The binder covered a broad surface on a formyl transferase N-terminal domain-containing protein from Actinomycetes, where loops, short stretches of helix and a few strands presented aromatic rings among many arginines.

Target sequence: MRVILISYSAQGFALLDGVCRKAGHAPVAYLHARSLRPGGPTRDGAGDTAGRIVDALPDGMDLLVPGRKAALPDLLAGYRADLAVCYGFPWLVPPEALRATRLGALNVHTSMLPKYRGPLPVNWAIRNGDEEIGVSVHWMADGFDTGGILAQRAGIPLADDVLPEPLWREVDAHVEQLLPTALEQAERGSPGIPQDEAAASYAGWMEPAFSRIDWADARTAVHHQVRAFRFGSSGRSGPVAVVDGRRVRVLRTSLLPADGVEVACGDGPLWVTGTLPAEREPGH

Starting design, a 63-residue minibinder: MIDLFDTPDRPPKNDEEFGKLFIEFFDLAEEIEENGYITDEQEERMEEIMDLLDEYLDKEEKK

The predicted pose of the binder on its target:
């Protein structure tokens, strides 16, 4: 098949390109999905995300950098591709863009669909105290993460100290295993397995309460709140709390006794083992 | 540029704008980790986002 690759990093494109070529398919364009995020692609030299994609771009490969979502149908239609494959495309694809290829588009989603549809599947899995995640490859449809499932695999552990980079390496390994099967099924015209709507859940935007610790909450809920915030911020920040009379960002907690400040939660103690100052200067 | 993620340069007016700023913060943090370094622009924006979120939370506390 002639395939358009949609991703947001040089590593994501390299994974998709490598798997597609090994499976006997032809990548025909790269579409940089990060240009649709706040702040866009950086234009700094070597080592920025967009610069890394350009440096790794195969000879004669087009790189598409859409400025807005409404441009996707026309950009995709220009290649007369059989399929698009999306990995790290967090946005709802407009229906016109789904018709711009012969077969439509596949998406790689970091959950066992129908659980955790939407933009933040991993962050919600951590917040809910899940022990593992999985990967699903599915047809894109009019609704977020609602199309038929072509392949999926569970069993990616969520360690207590989970951080993005080690986790994404395990996700990439699952994608490499799943994508050849999903491409074969897509080429055969399989609709995939319909999702069970009764088992569906949504992993949406974090609410303001997520950014503050309520010490009346259960100790495990507070611990997972801190873990999810740490994952989402790559260890750079945490939810705000008052600890020993000071306003801090809580970076780390322990469910077991540890060096730090012991705080009483609604159902027992939690140890605050890492913080940053969160106090503000007047008139900032 | 992005019509889904018009993130404000001011304190959010509501929970939806707050959520958008949170997503921008997470997206920046992930980009920095993938690159293996932080730019001055990324660092300034992350600090600004946390400041804007804190101002919103402080207003909600006083209600």
């Amino acid at each position: 098949m002639r395939v358009i690759l949609i991703s947001y990093s040089a590593q994501g494109f390299a994974l998709l390109d490598g798997v597609c070529r090994k499976a006997g398919h032809a990548p025909v364009a790269y579409l940089h999905a990060r240009s649709l995020r706040p702040g866009g692609p950086t234009r700094d030299g070597a080592g920025d995300t967009a610069g890394r994609i350009v440096d790794a771009l195969p000879d004669g490969m087009d790189l598409l950098v859409p400025g807005r979502k409404a441009a996707l149908p026309d950009l995709l239609a220009g290649y007369r591709a059989d399929l698009a494959v999306c990995y790290g495309f967090p946005w709802l694809v407009p229906p016109e863009a789904l018709r711009a290829t012969r077969l439509g588009a596949l998406n790689v989603h970091t959950s066992m669909l129908p659980k955790y549809r939407g933009p933040l599947p991993v962050n919600w899995a951590i917040r809910n105290g899940d022990e593992e995640i999985g990967v699903s490859v599915h047809w894109m449809a009019d609704g977020f993460d609602t199309g038929g499932i072509l392949a999926q695999r569970a069993g990616i552990p969520l360690a207590d100290d989970v951080l993005p980079e080690p986790l994404w390496r395990e996700v990439d390994a699952h994608v490499e295993q799943l994508l050849p099967t999903a491409l074969e099924q897509a080429e055969r015209g399989s609709p995939g397995i319909p999702q069970d709507e009764a088992a569906a859940s949504y992993a949406g935007w974090m609410e303001p309460a997520f950014s503050r610790i309520d010490w009346a909450d259960a100790r495990t809920a507070v611990h997972h709140q801190v873990r999810a915030f740490r994952f989402g911020s790559s260890g750079r920040s945490g939810p705000v709390a008052v600890v020993d009379g000071r306003r801090v960002r809580v970076l780390r907690t322990s469910l077991l006794p540890a060096d730090g400040v012991e705080v009483a939660c609604g159902d027992g103690p939690l140890w605050v083992t890492g913080t940053l100052p969160a106090e503000r200067e007047p008139g900032h | 540029m992005i019509d889904l993620f018009d993130t404000p340069d001011r304190p959010p007016k509501n929970d939806e704008e707050f959520g958008k700023l949170f997503i921008e913060f997470f997206d920046l943090a992930e980009e920095i980790e993938e690159n293996g370094y932080i730019t001055d622009e990324q660092e300034e924006r992350m600090e600004e986002i946390m400041d804007l979120l804190d101002e919103y939370l402080d207003k909600e506390e006083k209600k």

All structures and outcomes here were computed, and none was measured at the bench.

The starting design served as the first lead. Its first helix lay across target W205, P208, F210 and F229 and reached toward target R52, while its second helix faced target R212, R247 and R249. Every change below was made to the binder.

## Step 1: F22I, N35Q, M50Y

The F22I/N35Q/M50Y variant was expected to bind the target less tightly than the current lead. No reliable placement emerged, so its contacts could not be read. In the lead, binder F22 had rested on target F210, S211 and F229, binder N35 had hydrogen-bonded to target T49 and R52, and binder M50 had lain against target R249. With all three sites altered, none could be blamed alone. The changes were dropped.

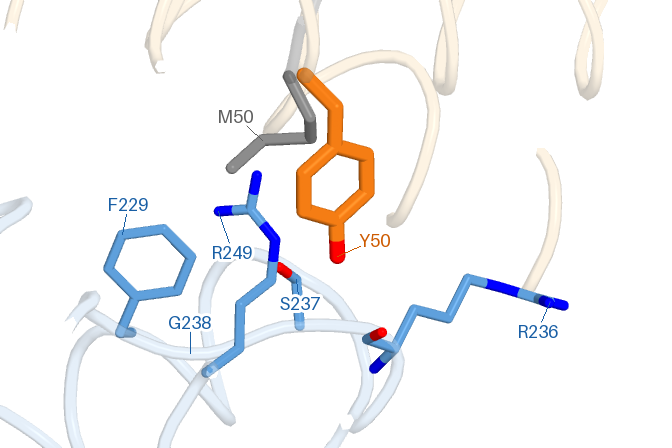
M50Y laid onto the earlier design's pose near target F229, S237 and R249, with the old side chain gray, the new one orange and target residues blue. The close-ups each come from a single predicted structure, whose polar contacts are dashed; the text follows the consensus of the predictions, so the two can differ.

## Step 2: E30Q, M50E

The E30Q/M50E variant showed improved predicted binding. In helix 1, Q30 rested against target W168, where the glutamate had made a hydrogen bond. In helix 2, E50 kept methionine's contact with target R249 and added a salt bridge to it, plus a hydrogen bond to target S237. An acid beside an arginine was a plausible source of the gain, although binder F26 also picked up target F229 and S233. Both changes were carried forward.

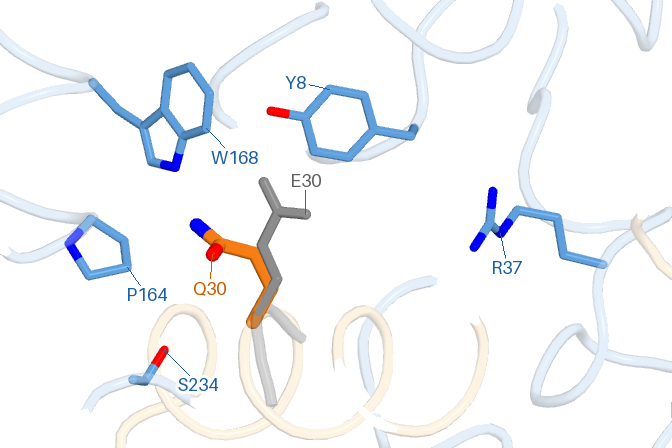
E30Q with target R37, P164, W168 and S234.

## Step 3: G19R, Y37S, M46L

It seemed that G19R, Y37S and M46L together left predicted affinity higher. Binder G19, in helix 1, had only grazed target W205 and M206, whereas arginine lay against W205, a ring well suited to its long, flat-ended side chain. Loop residue S37 gave up tyrosine's hydrogen bond to target D48, and L46 in helix 2 made less contact with target R236 than methionine had. R19 was therefore the likeliest contributor, though it was not tested alone. This variant became the current lead.

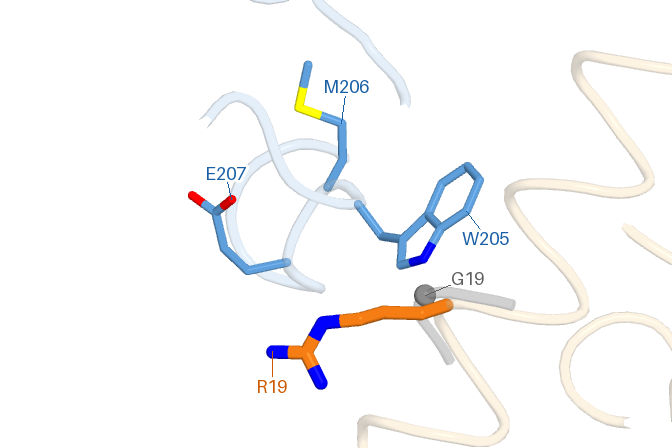
G19R with target W205, M206 and E207.

## Step 4: Q30G, E31Q, N35E

Q30G with E31Q and N35E was likely a large setback in the model. All three sat in helix 1. Glycine removed Q30's contact with target P164 and its hydrogen bond to target W168, and may have loosened the helix. Q31 lost the glutamate's hydrogen bond to target T49. E35 formed a salt bridge with target R52, but gave up asparagine's hydrogen bonds to target G47, T49 and R52 and lay against the similarly charged target D48. One new ion pair apparently did not repay these losses, and the lead stayed.

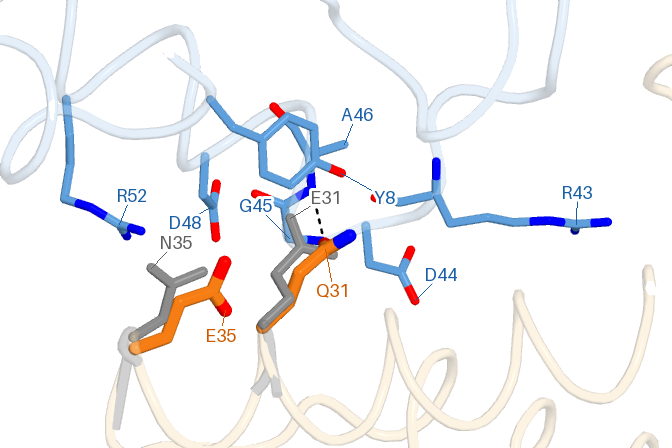
N35E and E31Q with target R43, A46, D48 and R52.

## Step 5: E33Q, L46D, E50Y

The complex with the binder bearing E33Q, L46D and E50Y was predicted to be much looser than with the current lead. The model could not settle on a binding arrangement. Binder E33 had lain against target S234, and L46 had brushed target R236. Tyrosine at 50 could not supply the salt bridge to target R249, which made it a reasonable suspect among the three. Nothing was kept.

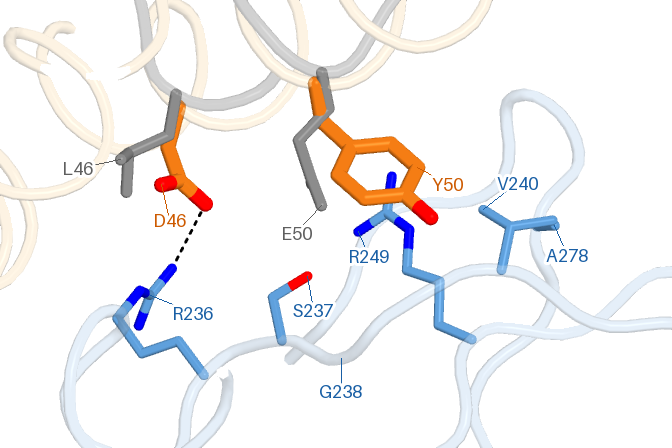
E50Y and L46D with target R236, S237, V240 and R249.

## Step 6: Y56L, D58E

Y56L with D58E was flagged as probably far looser than the current lead. Its position on the target was too uncertain to interpret. Both sites lay in helix 2, where Y56 had rested on target P208 and D58 had paired with target R247 and R280. Aromatic rings stack well on proline, so leucine may have been a poor substitute, while glutamate preserved the charge at a longer reach. The pair was discarded.

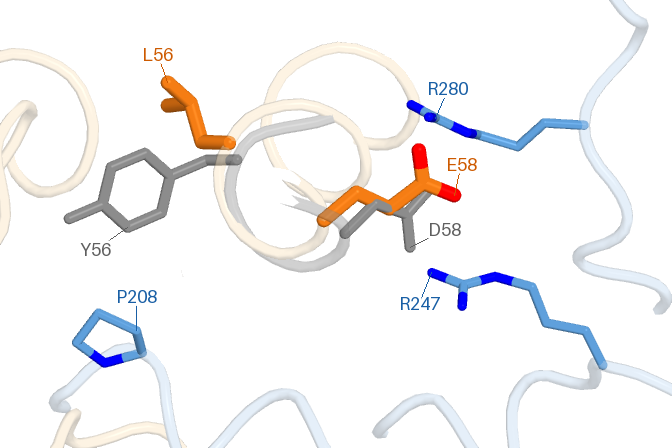
D58E and Y56L laid onto the earlier design's pose, with target P208, R247 and R280.

## Step 7: F25Y, E31Y, Q42T

The F25Y/E31Y/Q42T variant was expected to bind far less tightly than the current lead. Again, no trustworthy complex was obtained. Binder F25 had lain against target S237, E31 had hydrogen-bonded to target T49, and Q42 in helix 2 had just reached target G47. An added hydroxyl at 25 or a bulky ring at 31 might have disturbed the fit of helix 1, but the cause remained open. The lead was retained.

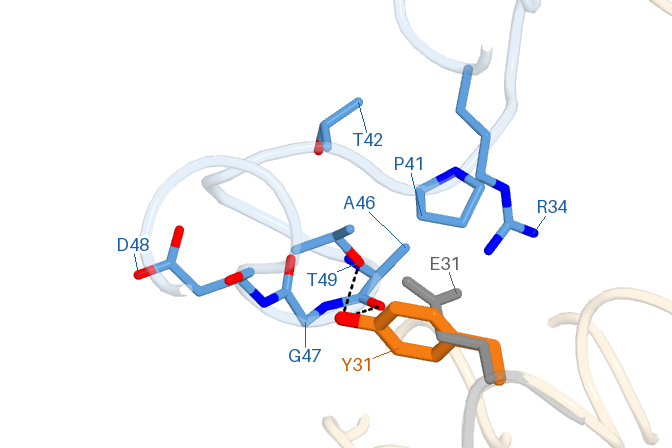
E31Y with target R34, A46, G47 and T49.

## Step 8: F22L, E31Q, E33G

The F22L/E31Q/E33G variant showed improved binding in the prediction. Each changed residue made less contact than before. L22 kept target F229 but let go of M206 and F210, Q31 lost the hydrogen bond to target T49, and G33 lost the contact with target S234.

Elsewhere, binder R19 gained a hydrogen bond to the backbone of target W205 and contact with M206, and binder F18 reached target S211. The smaller side chains may have let helix 1 seat better. All three were carried forward, and the presence of E31Q here suggested that the loss in step 4 owed more to its companions.

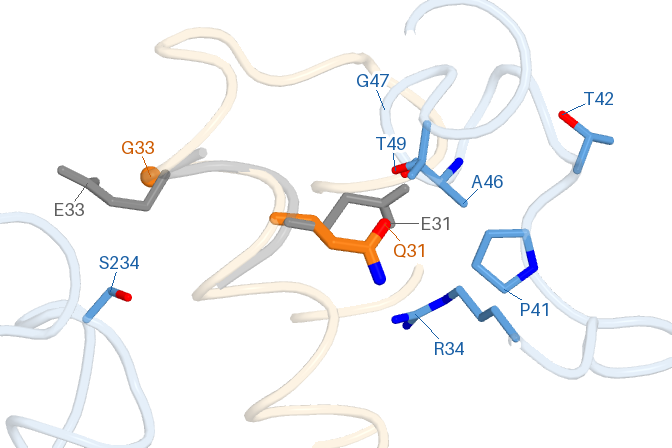
E31Q and E33G with target A46, T49 and S234.

## Step 9: R19H, E34D, E55R

R19H, E34D and E55R appeared to leave predicted affinity much lower. H19 still lay along target W205, M206 and E207, but its hydrogen bond moved from the backbone of W205 to that of M206. Binder D34 lost the glutamate's already faint contacts. In helix 2, R55 put a positive charge close to target R280. That repulsion and the loss of arginine at 19 were both credible causes. The variant was set aside.

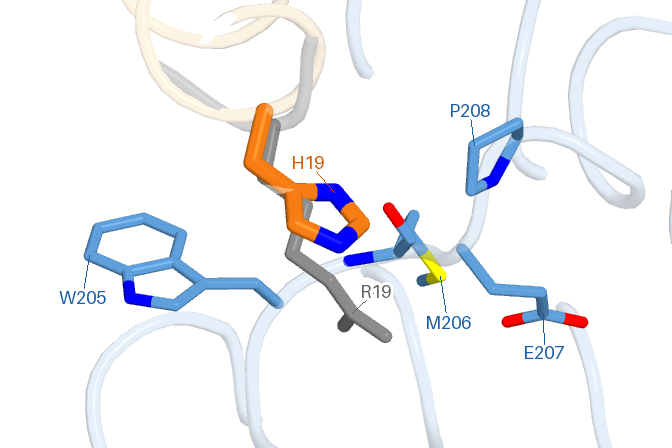
R19H with target W205, M206, E207 and P208.

## Step 10: L22H, Q31S, E50W

L22H with Q31S and E50W was likely a major setback for modelled binding. H22 left target F229 for M206 and F210 and hydrogen-bonded to target S211, placing a polar ring in a largely nonpolar site. S31 only skimmed target T49. W50 lay against target V240 and R249 but lost the salt bridge and the hydrogen bond to target S237. Binder E47 gained a bridge to target R249, while binder D54 lost its own. Every variant with an aromatic at 50 had fared worse, though always alongside other changes. The lead stood.

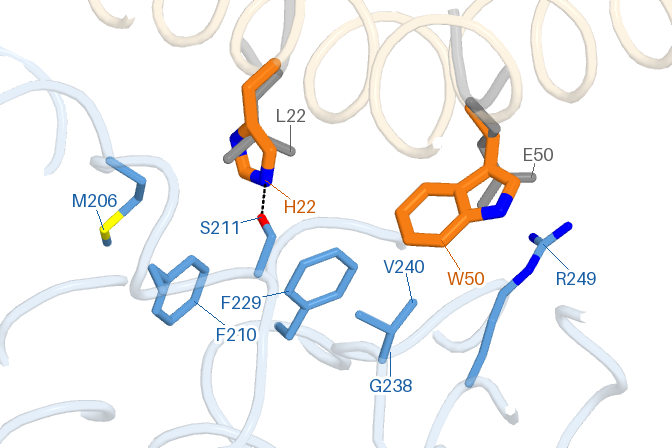
L22H and E50W with target F210, S211, F229, V240 and R249.

## Step 11: M1W, I2W, Q31Y

The modelled complex with M1W, I2W and Q31Y was likely no tighter or looser than with the current lead. The binder shifted on the target. In its N-terminal loop, residue 1 moved from target W91 and F144 to K69 and L92, and residue 2 moved from target W205 to S35, L36, P66 and R68. Y31 settled against target A46, G47 and R52, while binder N35 stopped resting on that arginine. The large rings seemed to exchange contacts without net benefit and were not kept. Tyrosine at 31, also present in step 7, was tolerable in this setting.

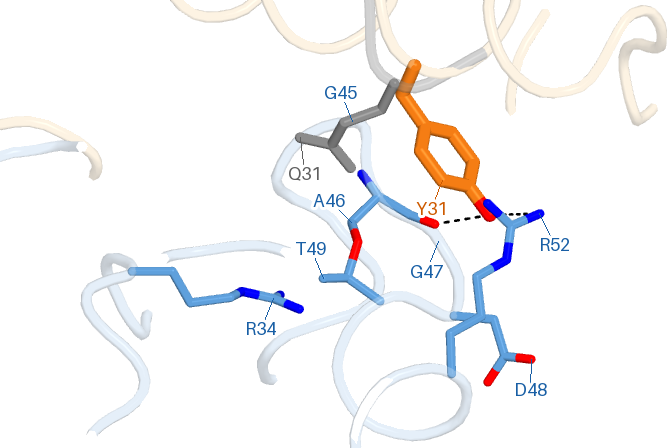
Q31Y with target A46, G47 and R52.

## Step 12: L4W, I23A, D51R

L4W with I23A and D51R was flagged as probably tighter than the current lead. Loop residue W4 lay against target W91, as leucine had, perhaps benefiting from a broader aromatic face. In helix 1, A23 kept target W205 but lost L120. R51 made no lasting contact, where aspartate had grazed target R280. Binder M1 and I2 also lost contact with target W91 and W205, respectively, so the contacts did not readily explain the gain. This variant became the current lead.

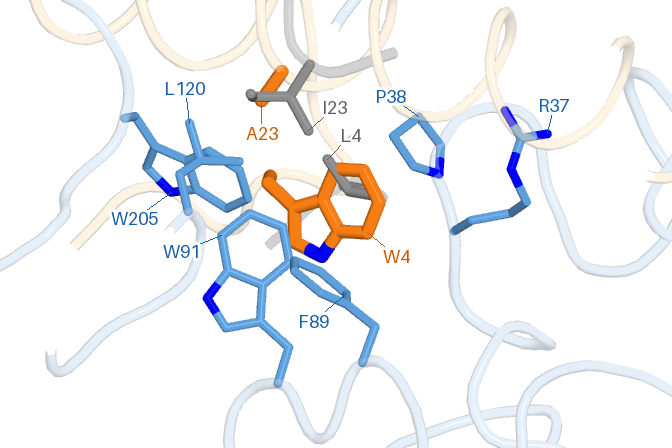
L4W and I23A with target W91, L120 and W205.

## Step 13: E24R, A29M, D58Q

The E24R/A29M/D58Q variant was expected to bind less tightly than the current lead. Binder position 24 had no stable partner before or after. M29 extended from target S233 to R236, and neutral Q58 touched target R247 but lost the salt bridges to it and R280. The binder shifted, separating its W4 from target W91 and its L46 from target R236. Extra bulk at 29 may have displaced it, and less negative charge may have suited this arginine-rich surface poorly. The changes were dropped.

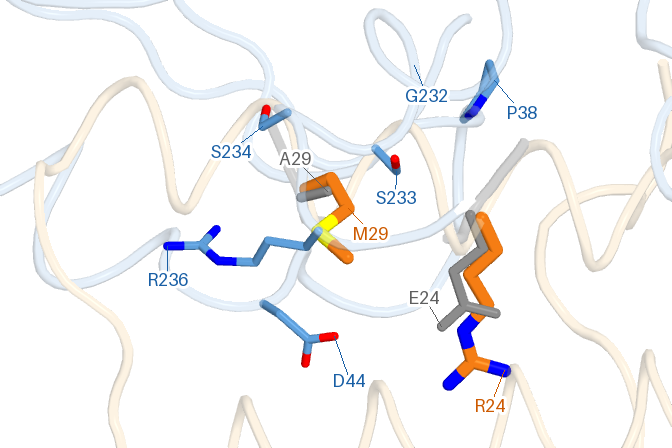
A29M and E24R with target D44, S233, S234 and R236.

## Step 14: N35T, D58E, E60Q

The N35T/D58E/E60Q variant showed essentially unchanged predicted binding. T35 stayed against target R52 without the backbone hydrogen bond, and Q60 brushed target P208 instead of R212. E58 lost aspartate's salt bridges, and binder D54 lost its bridge to target R247. New contacts from binder F5 to target W91 and binder E34 to target E165 may have compensated. The tolerance of D58E here pointed toward Y56L as the problem in step 6. The lead was unchanged.

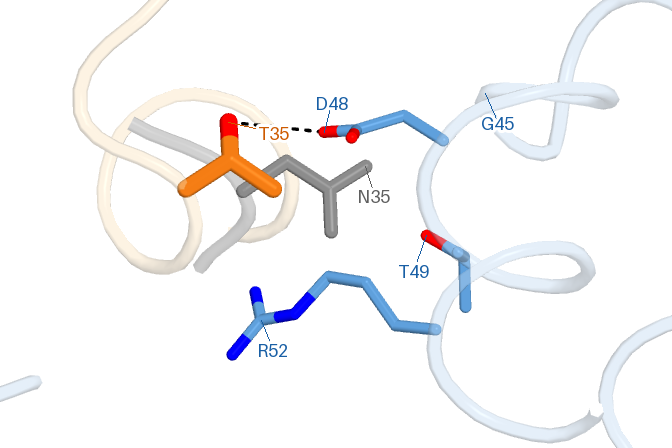
N35T with target D48, T49 and R52.

## Step 15: A23L, E24I, L28V

It seemed that A23L, E24I and L28V left predicted affinity lower. Along helix 1, L23 kept target W205, I24 grazed target L36, and V28 pressed against the acidic target D44, an unpromising partner for a nonpolar group. Binder K20 and R45 gained contacts, but binder W4 lost target W91, L46 lost target R236, and D54 lost its bridge to target R247. Two β-branched residues may also have strained the helix. None of the changes was kept.

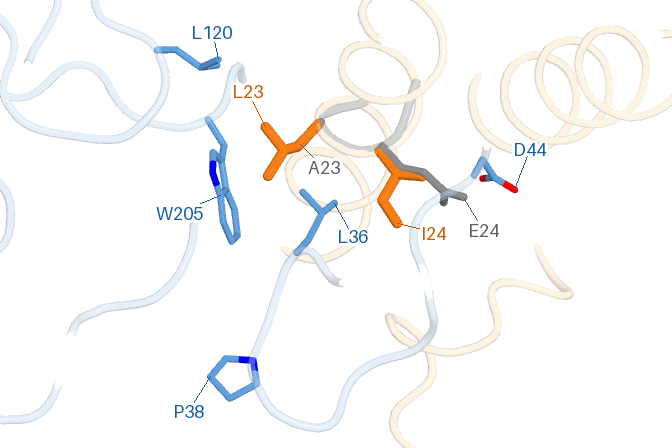
A23L and E24I with target L36, D44 and W205.

## The final design

The lead from step 12 was the best overall, with a confidently modelled interface and far better predicted binding than the start. It carried L4W, G19R, F22L, I23A, E30Q, E31Q, E33G, Y37S, M46L, M50E and D51R.

Final sequence: MIDWFDTPDRPPKNDEEFRKLLAEFFDLAQQIGENGSITDEQEERLEEIERLLDEYLDKEEKK

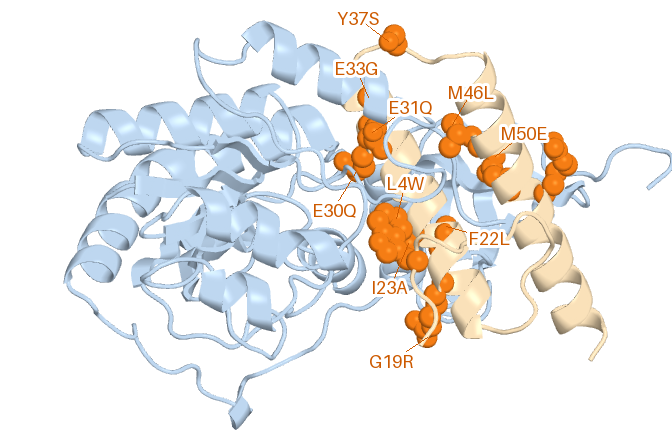
The whole final complex, with the target pale blue, the binder pale orange and side chains that differ from the start as orange spheres.

## What the target wanted

Because changes always came in groups, preferences at single positions remained inferences. The predictions favored a nonpolar core, with binder F18 and Y56 on target P208 and binder L22 and F26 on target F229. They favored arginine at binder 19 along target W205, small residues at 23 and 29, and tryptophan at 4 against target W91. At the edge, asparagine or threonine at binder 35 suited target R52.

On helix 2, the predictions favored acids at binder 50, 54 and 58 facing target R247, R249 and R280, with the best support for E50 and some latitude at 58. They argued against an aromatic at 50, histidine at 19 or 22, glycine at 30, loss of the ring at 56, and a positive charge at 55 beside target R280.